Side-chain replacements in a nanobody directed at a response regulator receiver protein

The target was a response regulator receiver protein from Oleidesulfovibrio, and the sequence used may represent only one of its domains.

Target sequence: MATILIADDDPVTRTTLSIMLEDEDHEVYEAADSAETLDLLETTEPHVVFMDMVLPDCEAGEGITRVRRAAPAVTIIAMTGQPDTARFSAMARDAGCKECLIKPFEKNRVLALTRKVLAARGHKV

The binder was a nanobody of 124 residues, numbered sequentially along the chain rather than by an antibody scheme.

Starting sequence: QVQLVESGGGLVQAGGSLTLSCVASGRPISKFTMGWFRQAPGKEREFVAAIRPIGGTTNYADSVKGRFTISRDDAKNTVYLQMNSLKPEETAVYYCAASPRPYPSTSEEEYRYWGQGTQVTVSS

The two are predicted to dock like this:
């Protein structure tokens, strides 16, 4: 069990991911922009943040930079959509994020990636 | 999984008062925004009130401001709606809801967990 934060302005995406992760007994919180994400970092202390590359209140990729500055120990999984997957994946790596989830995503991909990052943090998977 | 169970509904005279309760189980509500919605016969479910986990700030529909008060007791895993000066048009099924977002909009799509509802009937 881990604490996971989802930052995406699309409520369908947030609900879909939350259901997948709660089915694995994770504690899941949701944010719609970078400002909400930063507020939740302080109060929930998540282990993992799923973060959309595009958020309404900052430049693409800037959300990752803000989270890394505020909570350096948090693992970030970037989320990106088509058509610019390669560009956004490169932007995520430049911001210090090594894991990327491409939309539309499948449950088994989400769960496998989550287990990978949690194992790297020393969590029971 | 969060299970929500409303209680306290019933028949009340116009101008009267009623307190609704919503008891949560499965997980603590301390990290959720808790809300109340209502659905009158033949109408869409509408937002009534919400109370946030951080700072405990509240938000109310304009039609109930000053008459309704939402509160939470995280130690009892319970949310309350105090309804004063009730009007016949407030006859509805009242639903408790929980959102994992700290600042959900007033749209019901932002709320993940829902109770089964409790009937409130305000007679003239």
């Amino acid at each position: 069990m881990a604490t996971i934060l989802i930052a995406d302005d699309d409520p369908v995406t947030r609900t879909t991911l939350s259901i997948m992760l709660e089915d694995e007994d994770h504690e899941v919180y949701e944010a719609a922009d970078s400002a909400e994400t930063l507020d939740l970092l302080e109060t929930t202390e998540p282990h993992v943040v799923f973060m959309d590359m595009v958020l309404p209140d900052c430049e693409a990729g800037e959300g990752i930079t803000r989270v890394r500055r505020a909570a350096p120990a948090v693992t970030i999984i970037a989320m990106t959509g088509q058509p610019d997957t390669a560009r956004f994946s490169a932007m995520a790596r430049d911001a210090g994020c090594k894991e990327c989830l491409i939309k539309p995503f499948e449950k088994n991909r989400v769960l496998a990636l989550t287990r990978k990052v949690l194992a790297a943090r020393g969590h029971k998977v | 999984q969060v299970q929500l169970v409303e209680s306290g509904g019933g028949l009340v005279q116009a101008g009267g008062s009623l307190t609704l309760s919503c008891v949560a189980s499965g997980r603590p509500i301390s990290k959720f925004t808790m809300g109340w919605f209502r659905q009158a016969p033949g109408k869409e479910r509408e937002f009534v009130a919400a109370i946030r986990p951080i700072g405990g700030t509240t938000n109310y529909a304009d039609s109930v401001k000053g008459r309704f008060t939402i509160s939470r007791d995280d130690a009892k895993n319970t949310v309350y709606l105090q309804m004063n000066s009730l009007k016949p048009e407030e006859t509805a099924v009242y639903y408790c809801a929980a959102s994992p977002r700290p600042y959900p909009s007033t749209s019901e799509e932002e709320y993940r967990y829902w109770g089964q509802g409790t009937q409130v009937t305000v007679s003239s």

The site on the target comprised helical residues (Pro11, Arg14, Thr15, Glu22, Glu36, Asp39, Leu40 and Thr43), a strand from Glu27 to Glu30, and Ala32 in a loop. All structures and binding outcomes here were computed, not measured. Each step made replacements in the best design so far, called the parent, and was compared with it.

Step 1. Arg101Ser and Tyr103Arg were made in the binder's third complementarity-determining region (CDR3). The starting design could not be placed reliably on the target, so the old residues had no known partners. The variant was predicted to bind worse. Its position was equally uncertain, leaving no contacts to explain the result.

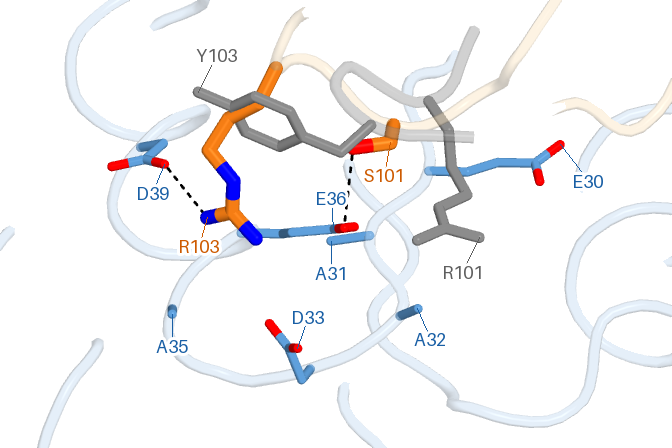
Arg101Ser and Tyr103Arg near target Glu30, Asp33, Glu36 and Asp39, with old side chains gray, new ones orange and target residues blue. Dashes in these pictures mark polar contacts in a single prediction; the text counts only contacts that most of the models share.

Step 2. Pro100Thr, Arg101Tyr, Ser105Ala and Glu110Asp altered CDR3 residues whose contacts were likewise unknown. Predicted affinity was lower. No dependable binding mode emerged, and the loss could not be traced to any one replacement.

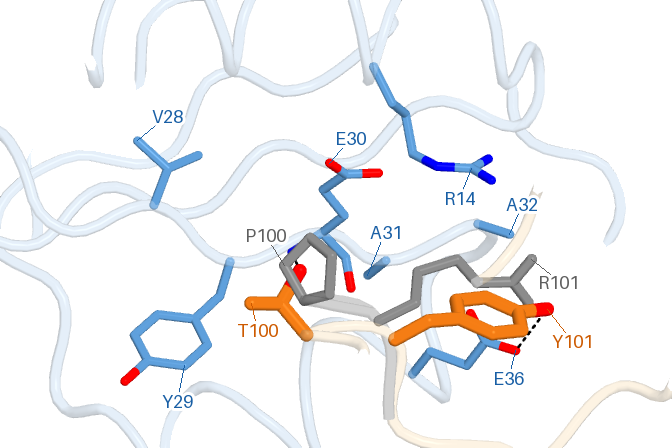
Arg101Tyr and Pro100Thr with target Arg14, Tyr29, Glu30 and Glu36.

Step 3. Arg27Leu removed a positive charge from CDR1, while Glu110Lys reversed a charge and Tyr113Met removed an aromatic ring in CDR3. None of the old residues had an assignable partner. This variant was predicted to bind worse, again without an interpretable interface, and the starting design remained the parent.

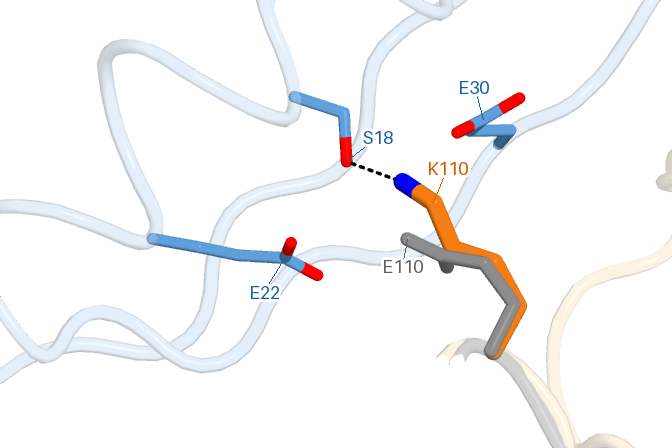
Glu110Lys with target Ser18, Glu22 and Glu30, the old binder laid onto the new pose.

Step 4. Pro102Ala replaced a single CDR3 residue, also without known contacts. Predicted affinity was higher, and the variant became the parent. The binder now took up a defined position, with Ala102 resting against target Leu40. Proline restricts the backbone and lacks an amide hydrogen, so alanine may have let the loop settle against the target helix while adding little bulk.

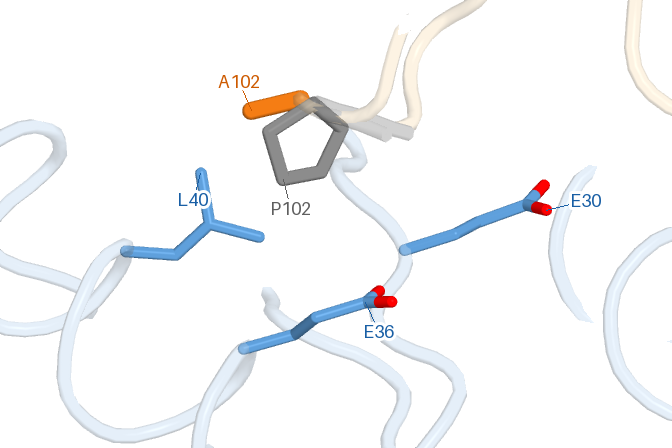
Pro102Ala with target Glu30, Glu36 and Leu40.

Step 5. Arg27Ser was combined with Arg101His. Binder Arg27 had formed salt bridges with target Glu22 and Glu27. Arg101 had lain against target Glu30 and paired with Glu36, although it was close to the like charge of target Arg14. The variant was predicted to bind far worse and could no longer be placed with confidence. Serine is neutral and histidine largely so, and the loss of charge pairing on this acidic surface was the likely cause.

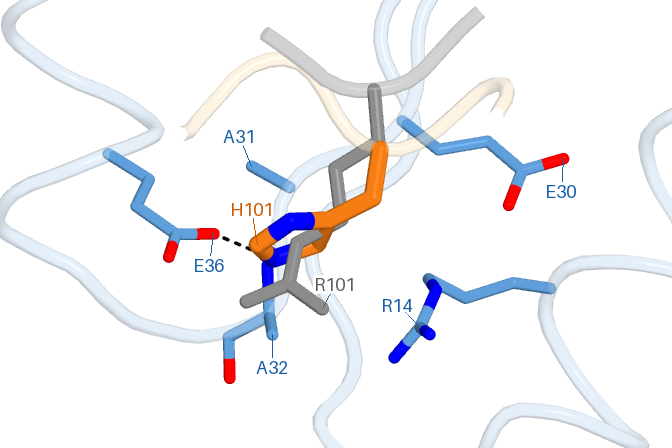
Arg101His with target Arg14, Glu30 and Glu36.

Step 6. Pro53Met in CDR2 accompanied Tyr103Leu, Pro104Tyr and Tyr113Arg in CDR3. Neither proline had touched the target consistently, whereas Tyr103 had packed against target Glu36 and Tyr113 had hydrogen-bonded to target Glu22. Predicted affinity was far higher, and all four were carried forward. Met53 reached target Tyr29 and Leu40, Leu103 kept the Glu36 contact, and Tyr104 found no steady partner. Arg113 paired with Glu22, which binder Arg27 released. Binder Gln1, Ile54 and Pro100 also gained packing against target Glu22, Asp39 and Tyr29, respectively. Wider nonpolar contact plausibly helped, but no replacement could be credited alone.

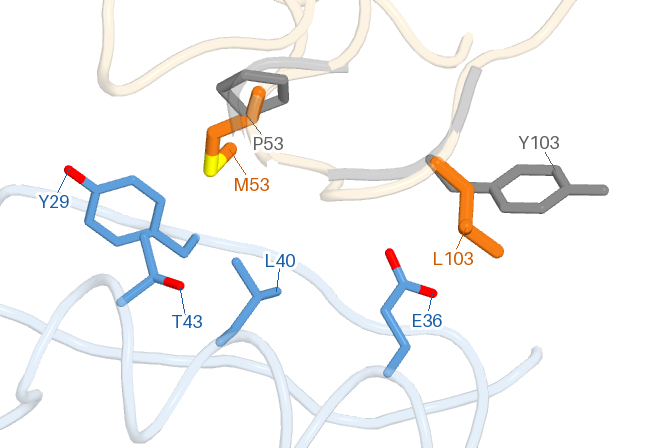
Tyr103Leu and Pro53Met with target Tyr29, Glu36, Leu40 and Thr43.

Step 7. Arg27Glu, Arg101Gly, Arg112Ile and Arg113Lys replaced four binder arginines. Arg27 had paired with target Glu27 and hydrogen-bonded to Tyr29, and Arg101 and Arg113 had paired with target Glu36 and Glu22, respectively. Arg112, near target Arg14, had made a salt bridge to Glu30 and a hydrogen bond to Thr15. Predicted affinity fell sharply, and the binding mode became uncertain. Only the lysine preserved a positive charge, and the new glutamate may have been repelled by the target's own.

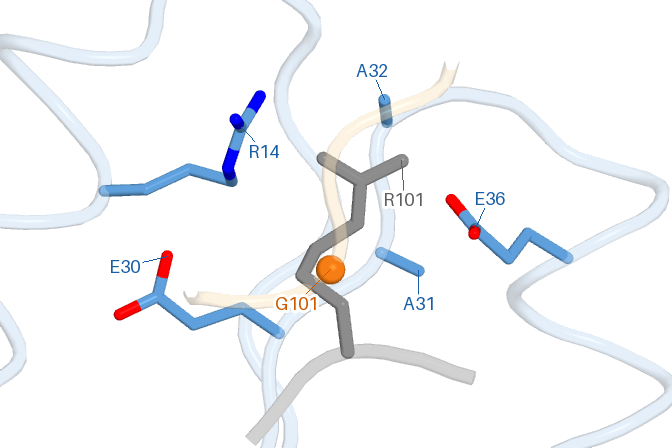
Arg101Gly with target Arg14, Glu30 and Glu36.

Step 8. Leu103Ile and Glu109Tyr were made in CDR3, where Leu103 had packed against target Glu36 and Glu109 had only grazed target Pro11 and Thr15. The variant was predicted to bind better and became the parent. Ile103 merely brushed Glu36, and Tyr109 had no lasting contact, so the interface did not account for the gain.

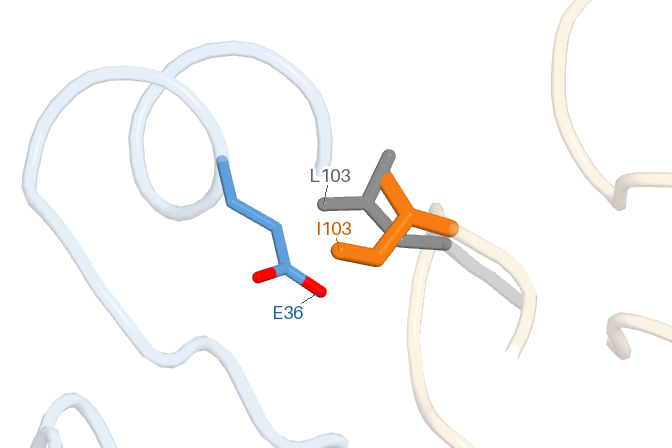
Leu103Ile with target Glu36.

Step 9. Ile103Leu and Arg113Tyr restored two earlier residues. Ile103 had made only light contact with target Glu36, and Arg113 had formed a salt bridge with target Glu22. Predicted affinity was lower. Leu103 packed against Glu36 again and Tyr113 hydrogen-bonded to Glu22, but binder Gln1 left Glu22 and binder Arg27 lost its salt bridge to target Glu27. In this background, the regained packing may not have offset the weaker charge pairing.

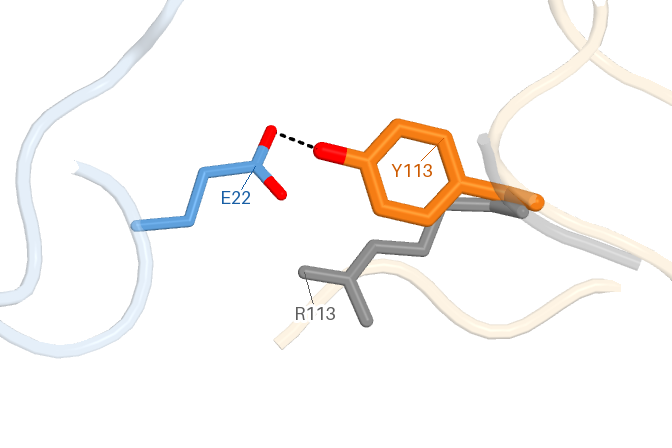
Arg113Tyr with target Glu22.

Step 10. Ile54Glu in CDR2 was combined with Pro100Val in CDR3. Ile54 had rested on target Asp39 and Thr43. Pro100 had packed against target Tyr29 and Glu30, making a backbone-to-backbone hydrogen bond with the latter. The variant was predicted to bind worse. Val100 kept these contacts and added target Val28, but Glu54 retained only Thr43, and binder Arg112 moved away from target Thr15 and paired with Glu22. Repulsion between Glu54 and target Asp39 was a plausible cause, although it was not tested separately.

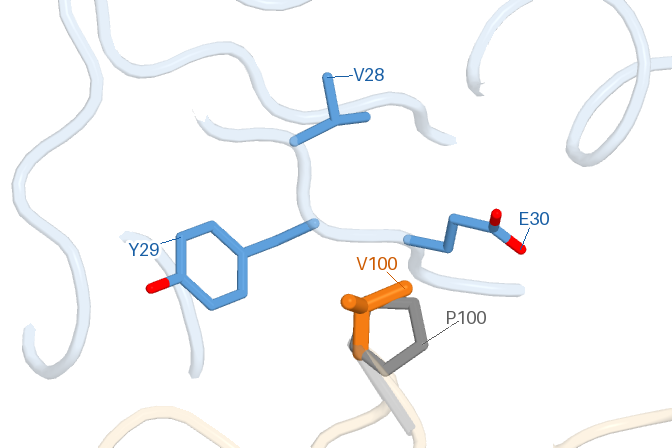
Pro100Val with target Val28, Tyr29 and Glu30.

Step 11. Tyr109Glu reversed one replacement from step 8, at a position with no steady target contact. Predicted affinity was lower, so the tyrosine stayed. Glu109 found no regular partner either. This single change showed that the predictions preferred tyrosine here, for reasons the contacts did not reveal. An extra negative charge near an acidic target may have been unfavorable.

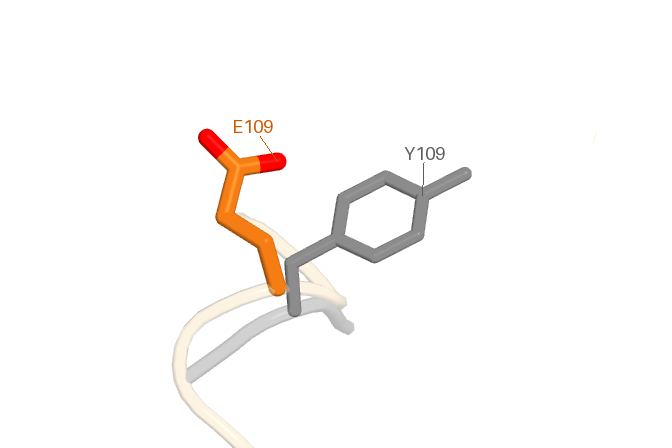
Tyr109Glu, with no target residue close enough to be drawn.

Step 12. Arg27Ile and Lys31Gly in CDR1 were joined by Ile103Pro. Binder Arg27 had engaged target Glu27 and Tyr29, Lys31 had lain against the same tyrosine, and Ile103 had grazed target Glu36. The variant was predicted to bind far worse, with no reliable orientation. CDR1 had probably lost its hold on the target strand, and the proline may also have distorted CDR3.

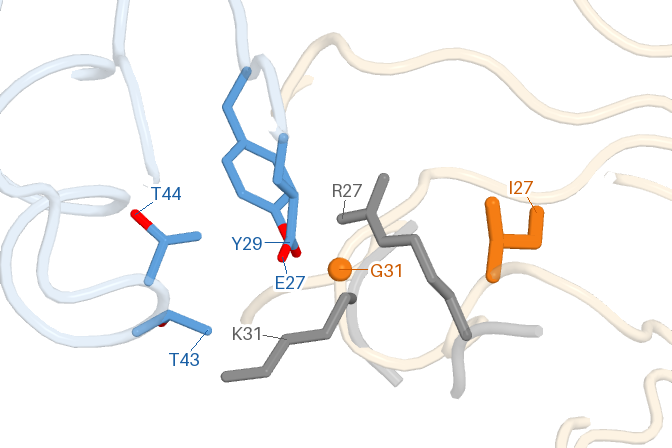
Lys31Gly and Arg27Ile with target Glu27, Tyr29 and Thr43.

Step 13. Arg27Trp, Ile54Asn and Glu110Tyr changed one residue in each CDR. Binder Arg27 had paired with target Glu27, and Ile54 had covered target Asp39 and Thr43. Glu110 had formed a salt bridge with target Arg14, despite lying near target Glu30. Predicted affinity was much lower, and the complex was poorly defined. Aromatic rings cannot form salt bridges, which may explain the loss, as might the smaller, polar side chain at position 54.

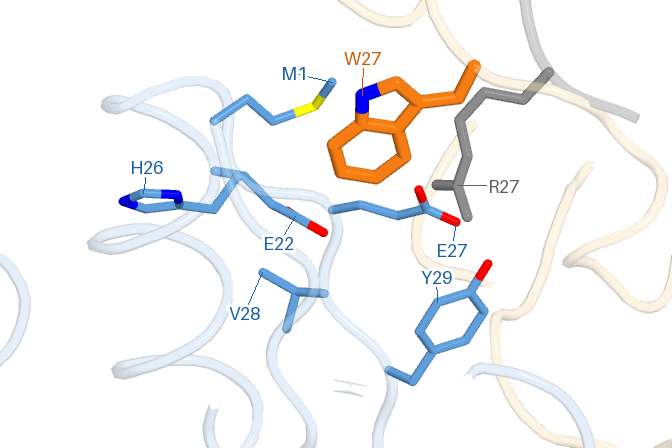
Arg27Trp with target Glu22, Glu27, Val28 and Tyr29.

Step 14. Pro100Thr and Arg101Tyr altered the stretch of CDR3 in which Pro100 lay along target Tyr29 and Glu30 and Arg101 paired with target Glu36. The variant was predicted to bind far worse, although it still adopted a defined position. Thr100 kept the backbone bond to Glu30 and gained a further hydrogen bond to it, but packed against target Val28 instead. Tyr101 spread over target Arg14, Glu30, Ala31, Ala32 and Glu36, hydrogen-bonding to the last. Meanwhile, binder Met53 left target Leu40, and Ala102 exchanged its backbone bond to Glu36 for one to Glu30. The new contacts apparently could not compensate for the lost salt bridge and altered packing.

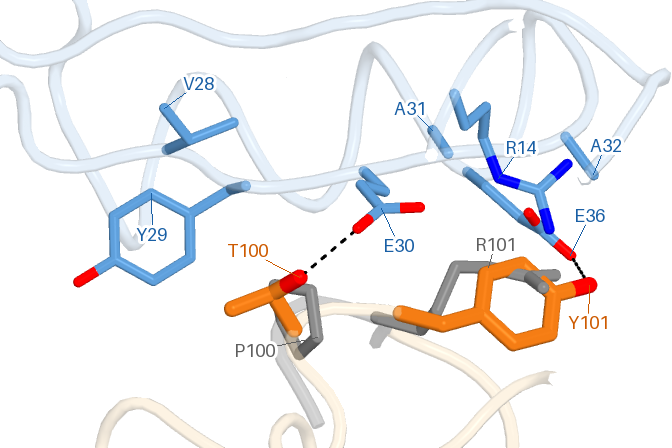
Arg101Tyr and Pro100Thr with target Arg14, Val28, Tyr29, Glu30 and Glu36.

Step 15. Arg27Ile, Ala102Leu, Ile103Val and Arg112Asn were made together. Ala102 had nestled against target Glu36 and Leu40, its backbone hydrogen-bonded to Glu36, which Ile103 touched lightly. Binder Arg27 and Arg112 had paired with target Glu27 and Glu30, respectively. A large drop in affinity was predicted, and no trustworthy placement remained. Leucine may have been too large for the space at position 102, but removal of the arginines could equally have been responsible.

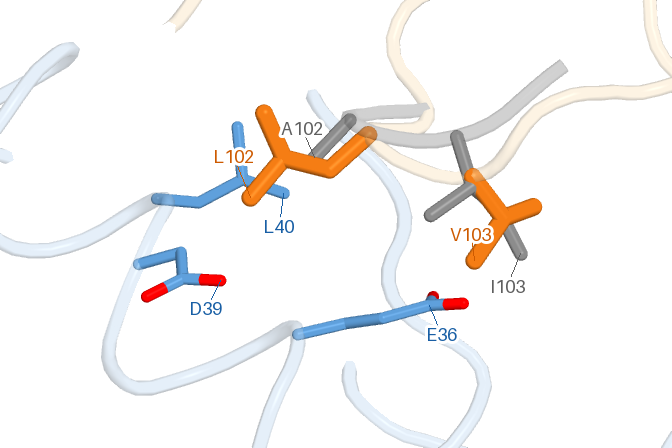
Ala102Leu and Ile103Val with target Glu36, Asp39 and Leu40.

Step 16. Arg27Ser, Met53Arg, Pro100Asn and Glu110Pro affected all three CDRs. Binder Arg27 and Glu110 had paired with target Glu27 and Arg14, respectively. Met53 had packed against target Tyr29 and Leu40, and Pro100 against Tyr29 and Glu30. The variant was predicted to bind far worse and had no settled position. Charge pairing and nonpolar packing were probably both disrupted, in unknown proportions.

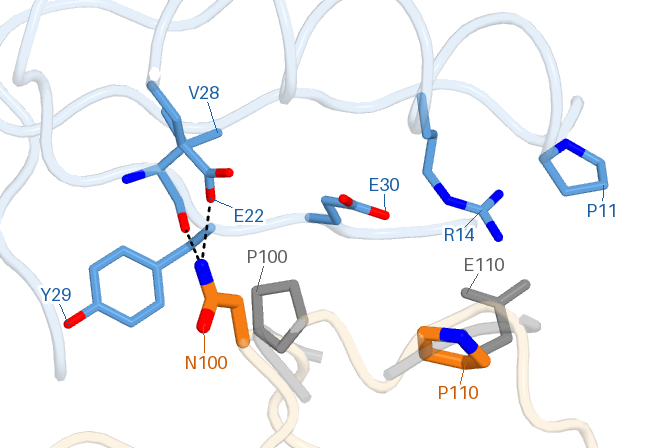
Pro100Asn and Glu110Pro with target Arg14, Val28, Tyr29 and Glu30.

Step 17. Ile103Lys, Glu110Asn and Arg112Thr were made in CDR3. Ile103 had lain at the edge of target Glu36, while Glu110 and Arg112 had formed salt bridges with target Arg14 and Glu30, respectively. Predicted affinity was far lower, and the new contacts could not be established. The old residues at 110 and 112 had complemented neighboring target charges of opposite sign, an arrangement that short, neutral side chains presumably could not reproduce.

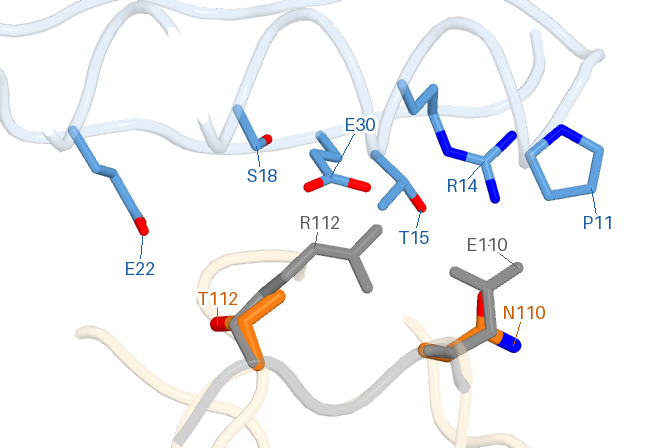
Arg112Thr and Glu110Asn with target Arg14, Thr15 and Glu30, the variant laid onto the earlier design's pose.

Step 18. Phe32Leu in CDR1 was combined with Ile103Leu and Arg113Tyr. Phe32 had made no consistent target contact, Ile103 had brushed target Glu36, and Arg113 had paired with target Glu22. The variant was predicted to bind better and became the parent. Leu103 packed against Glu36 and hydrogen-bonded to it through its backbone, while Tyr113 both packed against and hydrogen-bonded to Glu22. Binder Arg27 gave up its salt bridge to target Glu27 for packing on Tyr29 and a bond to the Val28 backbone. Binder Met53 left target Tyr29, and Gln1 left Glu22. Because this variant differed from that of step 9 only by Phe32Leu, that replacement made the difference. Leu32 itself had no steady target contact, so it may have acted by letting the loops rearrange.

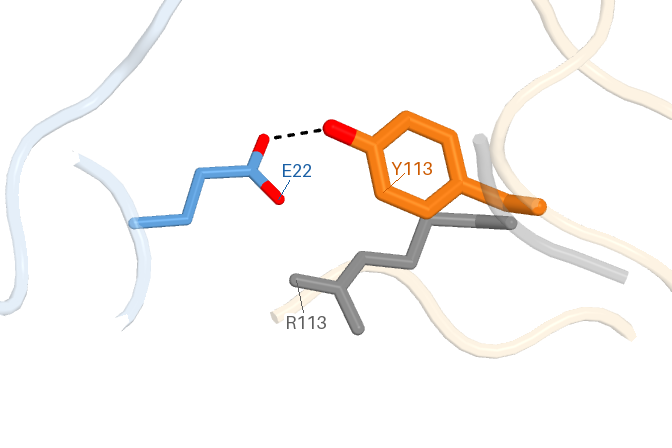
Arg113Tyr with target Glu22.

The design from step 18 was the best overall, with a confidently modelled interface and a predicted affinity far above that of the start. It carried Phe32Leu, Pro53Met, Pro102Ala, Tyr103Leu, Pro104Tyr and Glu109Tyr.

Final sequence: QVQLVESGGGLVQAGGSLTLSCVASGRPISKLTMGWFRQAPGKEREFVAAIRMIGGTTNYADSVKGRFTISRDDAKNTVYLQMNSLKPEETAVYYCAASPRALYSTSEYEYRYWGQGTQVTVSS

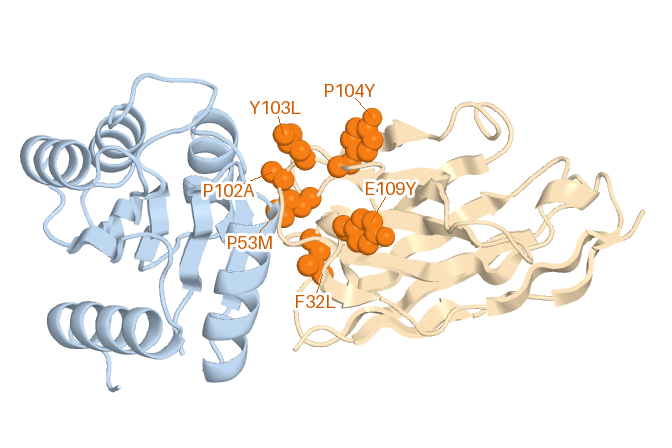
The final complex, with the target pale blue, the binder pale orange and the side chains that differ from the start shown as orange spheres.

Against this target, the predictions favored a binder that matched the surface charges. In the final model, binder Arg27, Arg101 and Arg112 paired with target Glu22, Glu36 and Glu30, respectively, and binder Glu110 paired with target Arg14. Every variant that replaced one of these residues was predicted to bind worse, although none replaced one alone.

The predictions also favored a close fit along the target's strand and the adjacent helix. Binder Pro100 bonded to the backbone of target Glu30 and, with Lys31, packed against Tyr29. A small residue at 102 and leucine at 103 brought their backbones against target Glu36. Nonpolar Met53 and Ala102 covered target Leu40, and Ile54 covered Asp39 and Thr43. Target Glu22 accepted arginine or tyrosine at binder position 113, depending on the background, and Leu32 and Tyr109 were preferred despite lacking steady contacts.

The predictions argued against proline at 102 and glutamate at 109. Less certainly, because these came in combinations, they disfavored bulk at 102, polar or charged residues at 53 and 54, and giving up a salt bridge at 101 for broader neutral contact.